Mutating a minibinder against a Tardiphaga aryl-sulfate sulfotransferase

The target is a protein from Tardiphaga annotated as an aryl-sulfate sulfotransferase, and the sequence used here may be a single domain of it. The site combines a helical surface, where hydrophobic side chains lie among charged ones, with loops that include a basic, proline-containing N-terminal tail.

Target sequence: MPNLRKPTKPRKQTFSRTDRTSTSVSLEDAFWEALTEIASEAGMSRLALIRRIDCDRVHFNLTSAIRVSVVEHFIAKYRSATGANGRTPS

Starting binder, 93 residues: SEEEEEEEEEEEEEEEEEIEELLELLKDDDFEISDDQIQWILYGLLEVLRRAANGSGDPKLLKAYKKLVKKIRKKVPSYYAQHVFRMIDELLN

This is the structural model for those sequences.
């Protein structure tokens, strides 16, 4: 069976939560770069964006919620840039 | 710059070829996609969407990813991955 390309190695970052526990997030470089871009557009730090996603998440663990949030952001941005963003059926 | 444009075009062409290979493999009912392949699909999809959202996307590459997402969502090995690709398919297609 062919084994196609592999992504870059995930990099781990650790941060503190308000309850003083530490948590960590491991993401590939493209996701870290995307988080930085989203945070810059929103006028906040990448850490603050991660904390907001953590606060707002309902159905996913934090790493999964981040991946979903990043992909959702760029789907919406793509649809807006191409004029397709008239509704959000999902 | 010309050098940056050439590098982007080469990367996009290589990625399109990889997607076409994967689409051919997915025609085989016995083919099982690996977690590593899922990771590069998510990574590549993010990159193509980011470029498309900023007006510099390759329509052929994005179209290839749209086909891939539609075909792969039922073959991914975990409930989490199935949910993510279902959500992506519904939003993107």
């Amino acid at each position: 069976m062919p084994n196609l390309r592999k992504p870059t190695k995930p990099r781990k970052q650790t941060f503190s939560r308000t309850d003083r526990t530490s948590t960590s997030v491991s993401l590939e470089d493209a996701f870290w770069e995307a988080l930085t871009e989203i945070a810059s557009e929103a006028g906040m730090s990448r850490l603050a964006l991660i904390r907001r996603i953590d606060c707002d998440r309902v159905h996913f663990n934090l790493t999964s919620a981040i991946r979903v949030s990043v992909v959702e952001h760029f789907i919406a941005k793509y649809r807006s840039a191409t004029g397709a963003n008239g509704r959000t059926p999902s | 710059s010309e050098e940056e444009e050439e590098e982007e075009e080469e990367e996009e062409e290589e990625e399109e070829e990889e997607i076409e290979e994967l689409l051919e493999l997915l025609k085989d009912d016995d083919f099982e996609i690996s977690d590593d392949q899922i990771q590069w699909i998510l990574y590549g999809l993010l990159e193509v969407l980011r470029r498309a959202a900023n007006g510099s996307g390759d329509p052929k590459l994005l179209k290839a990813y749209k086909k891939l997402v539609k075909k792969i969502r039922k073959k991914v090995p975990s409930y989490y991955a199935q949910h993510v690709f279902r959500m992506i398919d519904e939003l993107l297609n």

None of these binders has been made or tested, and all structures and binding effects are predictions.

In the starting model, binder helix 2 stretches from the target's L4 and P7 to its F74 and Y78, while helix 4 lies along the target's V68, V71 and I75. Helix 1 meets the tail, and helix 3 reaches target Y78. Every mutation is in the binder, and each mutant is built on and compared with the running best, initially this starting design.

The interface after Y43->F and K66->F is predicted to be about as stable as before. In helix 2, F43 keeps the tyrosine's contact with target P7 and adds R5, E28 and A30. In helix 3, F66 rests against target Y78, which the lysine only grazed. Losses elsewhere may offset this, including binder L91's backbone hydrogen bond to target R79. Neither mutation is kept.

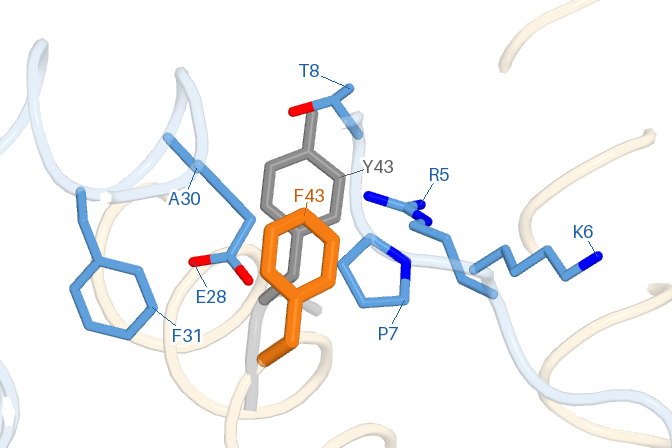
Y43->F, with the old side chain in gray, the new one in orange and target residues, including R5, P7, E28 and A30, in blue. Each close-up shows one of several predicted models, with close polar atoms joined by dashes; only those that persist from model to model count as bonds in the text.

The sequence containing D36->E is expected to bind with much the same tightness. Neither acid makes a lasting target contact from this helix 2 position. Nearby, binder Q37 picks up target M1 and binder Q39 picks up target R67, to no evident benefit. The running best stays.

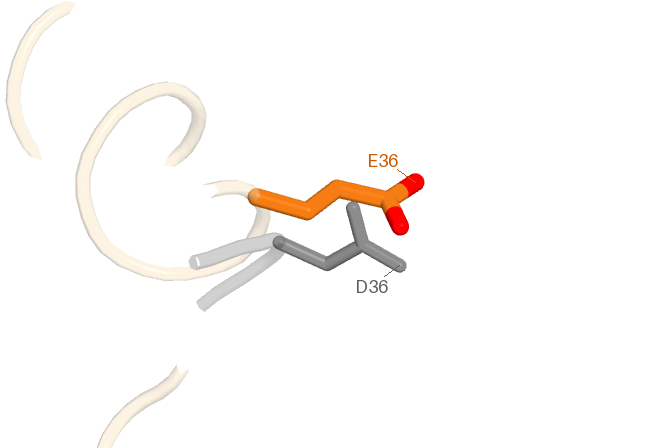
D36->E, with the old binder laid onto the new pose and no target residue close enough to draw.

The mutant with Q37->L and A52->V, both in helix 2, shows no real change in predicted affinity. Leucine gives up the glutamine's faint contact with target P2 and L4, while valine sits against target Y78 just as alanine did. Binder W40 also slips off target P7. The pair is dropped.

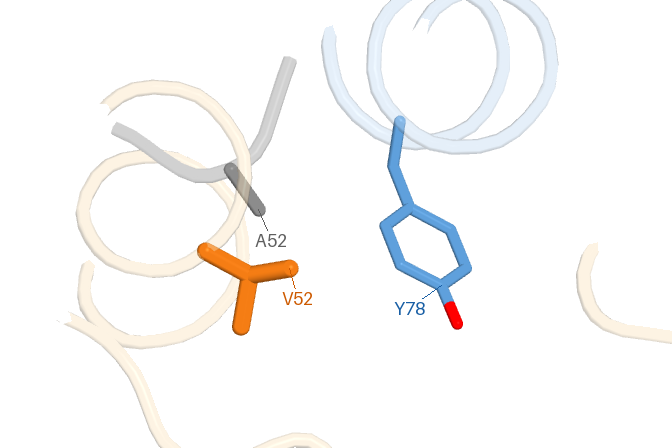
A52->V beside target Y78.

With R50->K and L91->T, the modelled interface is about as stable as before. Lysine in helix 2 still touches target F74 but loses the arginine's salt bridge to target E33. Threonine in helix 4 lets go of target E72 while keeping I75 and the hydrogen bond to R79, which uses the binder's backbone. The lost contacts appear dispensable here, and the running best is unchanged.

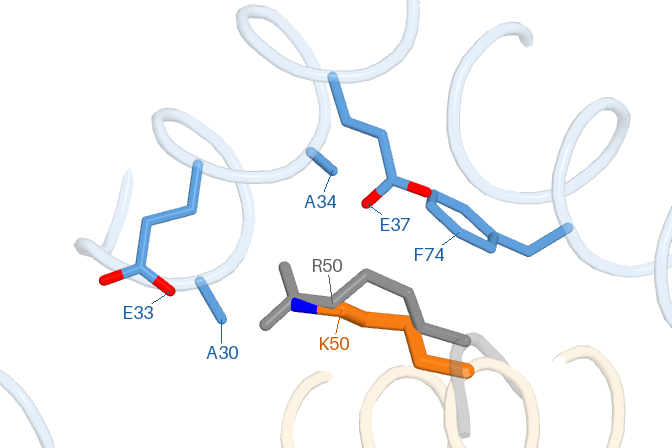
R50->K near target E33, E37 and F74.

The sequence containing L22->M and L46->W is predicted to bind more loosely, and is discarded. L22 in helix 1 only brushed target L4, but L46 in helix 2 nestled among the target's A30, F31, V70 and F74. The mutant cannot be placed reliably on the target, so its contacts are unknown. Tryptophan may be too bulky for that hollow, although its effect cannot be separated from the methionine's.

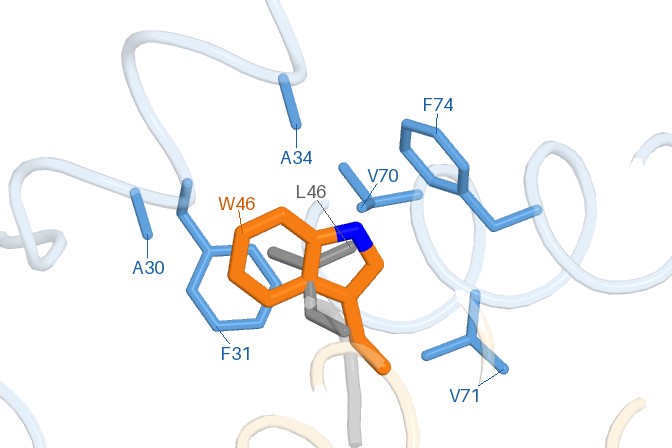
L46->W among target A30, F31, V70 and F74.

E21->M with L62->V leaves predicted affinity roughly level. Methionine in helix 1 reaches target P2, where the glutamate had no regular partner, and valine in helix 3 preserves the leucine's contact with target Y78. Meanwhile, binder W40 and Y80 lose target P7 and S64 respectively, perhaps cancelling any gain. Neither mutation goes forward.

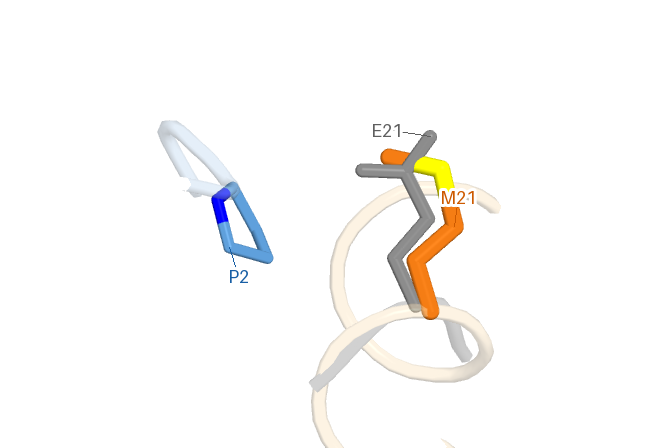
E21->M beside target P2, with the old binder laid onto the new pose.

The interface after Q39->N and A52->M is predicted to be more stable, and this mutant becomes the running best. Both helix 2 positions keep their partners: residue 39 skims target R67, and residue 52 leans on target Y78. A long, flexible methionine could cover that aromatic ring better than alanine or the valine tried earlier, but the contacts do not show which mutation helps.

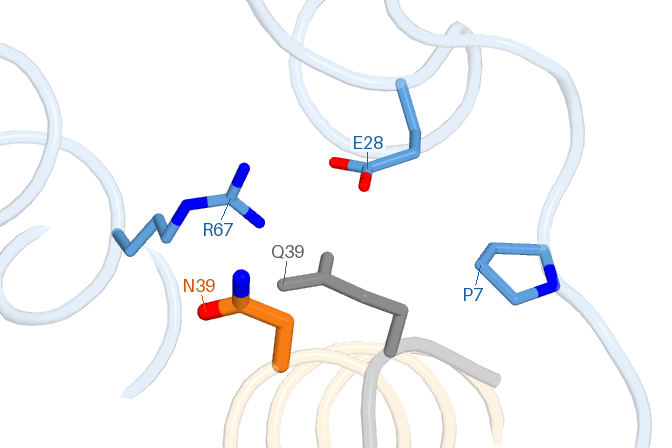
Q39->N near target P7, E28 and R67.

The sequence containing E47->Y and A53->Y is expected to bind more tightly, and both helix 2 mutations are carried forward. Y47 lies against target R5, which the glutamate hardly reached, and Y53 extends the alanine's contact with target K77 to A81. Aromatic rings suit the long side chains of arginine and lysine, so either tyrosine could contribute. Helix 1 also engages the tail: binder E15 gains a salt bridge to target R5, and binder E18 meets target P2 and hydrogen-bonds to the backbone of N3.

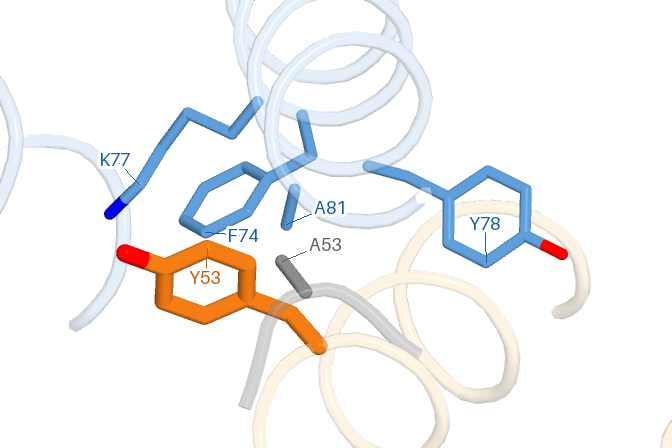
A53->Y near target F74, K77, Y78 and A81.

The mutant with E15->I and L62->I shows a large loss of predicted affinity and is set aside. I15 trades the salt bridge with target R5 for a nonpolar contact with L4, while I62 loses target Y78. The binder shifts, and its E11 and E18 lose their holds on the tail too. Removing a charge that faces arginine is a plausible cause, but position 62 may share the blame.

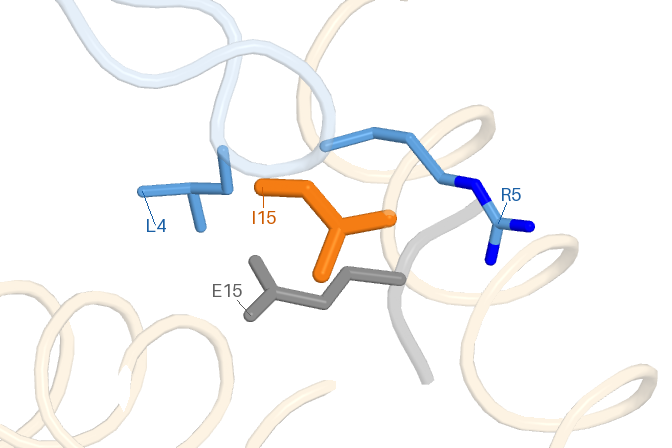
E15->I beside target L4 and R5.

After E90->V alone, the modelled interface is more stable, making this the running best. Neither residue has a persistent target contact from this spot in helix 4, and elsewhere binder M87 loses target F60. The gain belongs to this mutation, but the contacts do not explain it.

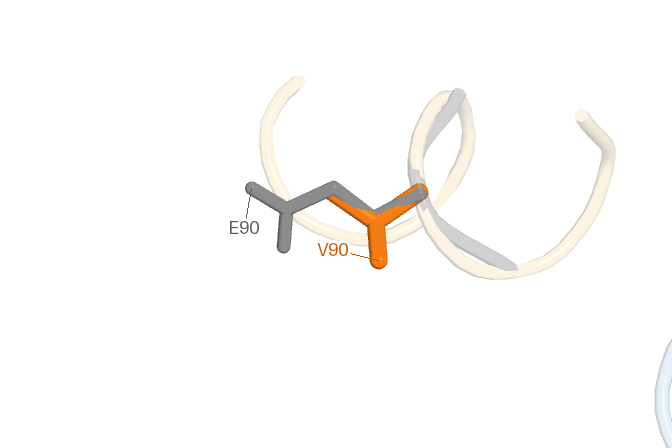
E90->V, with no target residue close enough to draw.

The sequence containing D36->E and N93->Q is predicted to bind more tightly, and both mutations are kept. Neither position 36 nor the C-terminal residue 93 holds the target before or after, so the reason is unclear. D36->E made little difference alone, but that was in an earlier background and does not establish that Q93 is responsible.

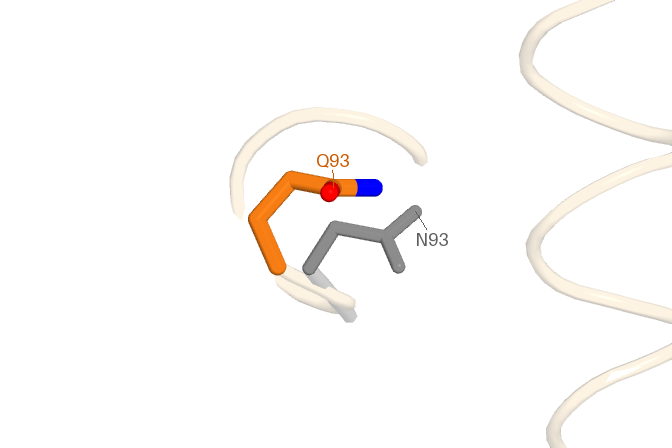
N93->Q, with no target residue near enough to show.

E18->M with I88->W brings a loss of predicted affinity, so the running best stands. Methionine stays against target P2 and N3 but lacks the glutamate's hydrogen bond to the N3 backbone. In helix 4, I88 fitted against target V71 and I75, whereas tryptophan finds no settled contact. Binder Y79 and Y80 also lose their hydrogen bonds to target H59 and S64, suggesting that the big ring may disturb how this helix sits.

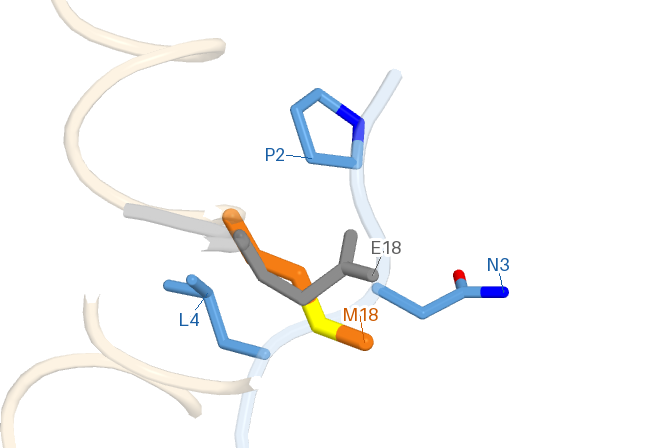
E18->M beside target P2, N3 and L4.

The interface after Y43->R and Y80->F is predicted to be far less stable, and neither is kept. Arginine makes a salt bridge with target E28 but gives up the tyrosine's contacts with target R5 and K6, whose positive charges may repel it. In helix 4, F80 lacks the hydroxyl that bonded to target S64, and exchanges target F60 for V68. The binder moves, and its E11 and E18 come away from the tail. Either mutation could be behind this.

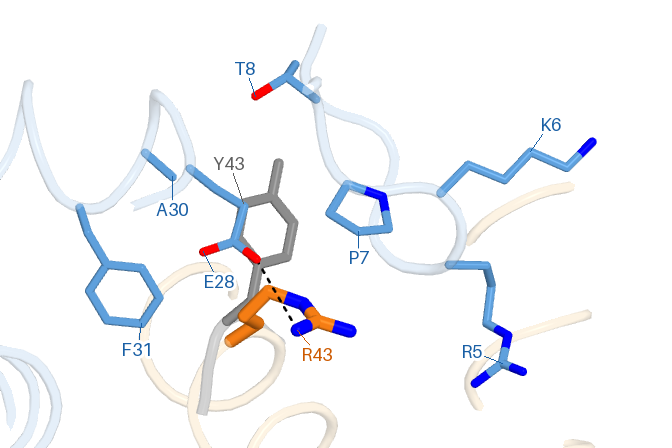
Y43->R among target R5, K6, P7, E28 and F31.

The sequence containing F31->L and E32->S, in the loop between binder helices 1 and 2, is expected to bind much more loosely. Binder F31 rested on target M1 and E32 grazed it, but neither replacement holds on. Binder E15, E18 and W40 lose interactions with the tail as well, so the loop may help to position it. A salt bridge from binder R50 to target E33 does not compensate, and the mutant is dropped.

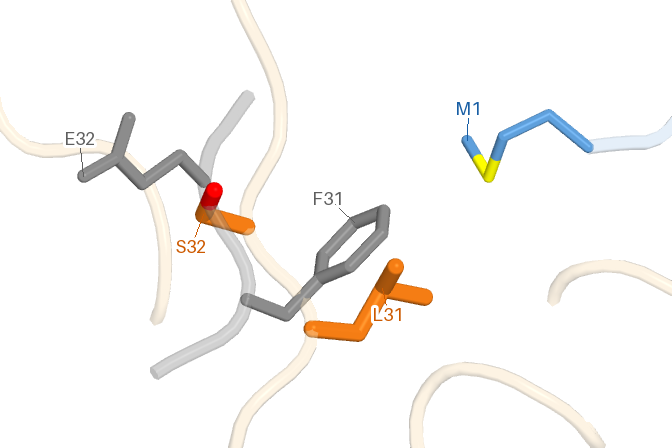
Binder mutations F31->L and E32->S beside target M1.

Y53->I with H83->R gives about the same predicted affinity. Isoleucine keeps target K77 and swaps A81 for F74 and Y78, apparently an even trade. In helix 4, arginine touches target H59 and F60 as histidine did. Binder Q93 adds a backbone hydrogen bond to target R79, but the running best does not change.

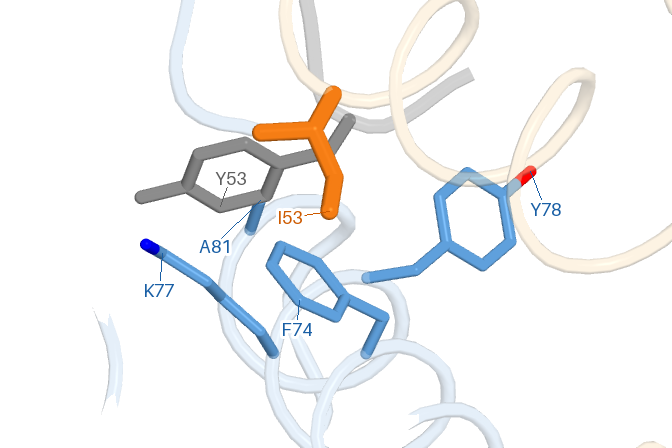
Y53->I near target F74, K77, Y78 and A81.

With E15->Q and L42->E, the modelled interface is far less stable, and the pair is rejected. Glutamine still touches target R5 but cannot form the salt bridge. In helix 2, E42 gains a salt bridge to target R67 while losing the leucine's contact with V71, and binder L22 and W40 both lose target L4. Placing a charge by a hydrophobic patch may be costly, as may losing the acid at position 15 again.

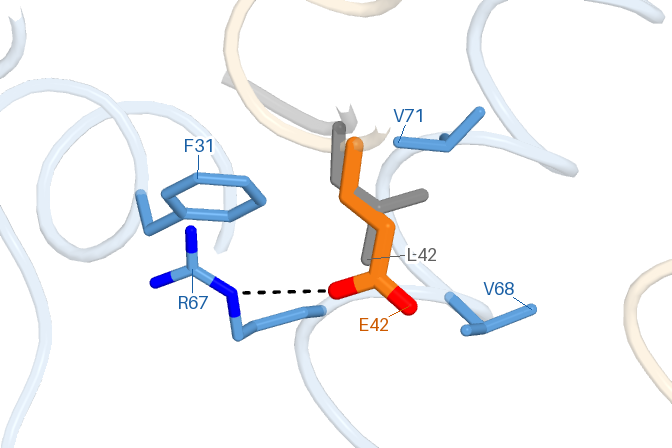
L42->E among target F31, R67, V68 and V71.

The best design overall carries D36->E, Q39->N, E47->Y, A52->M, A53->Y, E90->V and N93->Q. Its interface is modelled with confidence, and it is predicted to bind far better than the start.

Final binder: SEEEEEEEEEEEEEEEEEIEELLELLKDDDFEISDEQINWILYGLLYVLRRMYNGSGDPKLLKAYKKLVKKIRKKVPSYYAQHVFRMIDVLLQ

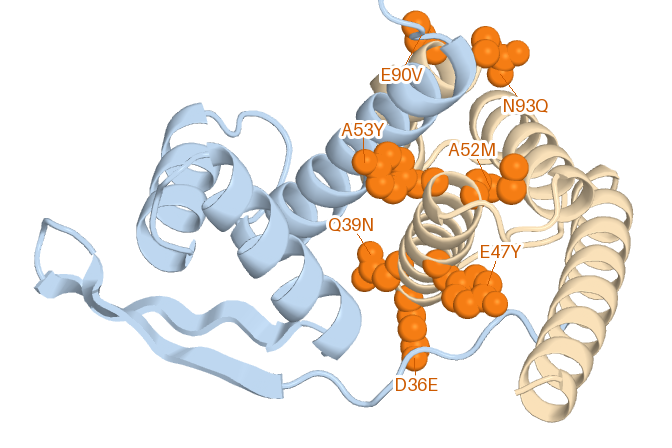
The final complex, with the target in pale blue, the binder in pale orange and side chains that differ from the start as orange spheres.

On the target's helical face, the predictions favor medium-sized hydrophobic side chains. Binder L42, L45, L46, L49 and I88 cover the patch around target V70, V71, F74 and I75. Toward its edge there is room for larger residues, with binder M52 joining L62 on target Y78, and tyrosine or isoleucine at position 53 meeting target K77. Binder Y79 and Y80 supply hydrogen bonds to target H59 and S64.

Along the tail, the predictions favor acids and aromatic rings. Binder E8, E11 and E15 pair with target R5, binder E18 bonds to the tail's backbone, and binder F31, W40, Y43 and Y47 line the stretch from target M1 to P7. Valine at binder position 90 is also favored, for no visible reason.

The warnings all come from paired mutations, so they are tentative. The predictions argue against tryptophan at binder positions 46 and 88, and against removing the acids at 15 and 18, the ring at 31 or the hydroxyl at 80. They also favor leaving positions 42 and 43 uncharged, even where a charge would make a new salt bridge.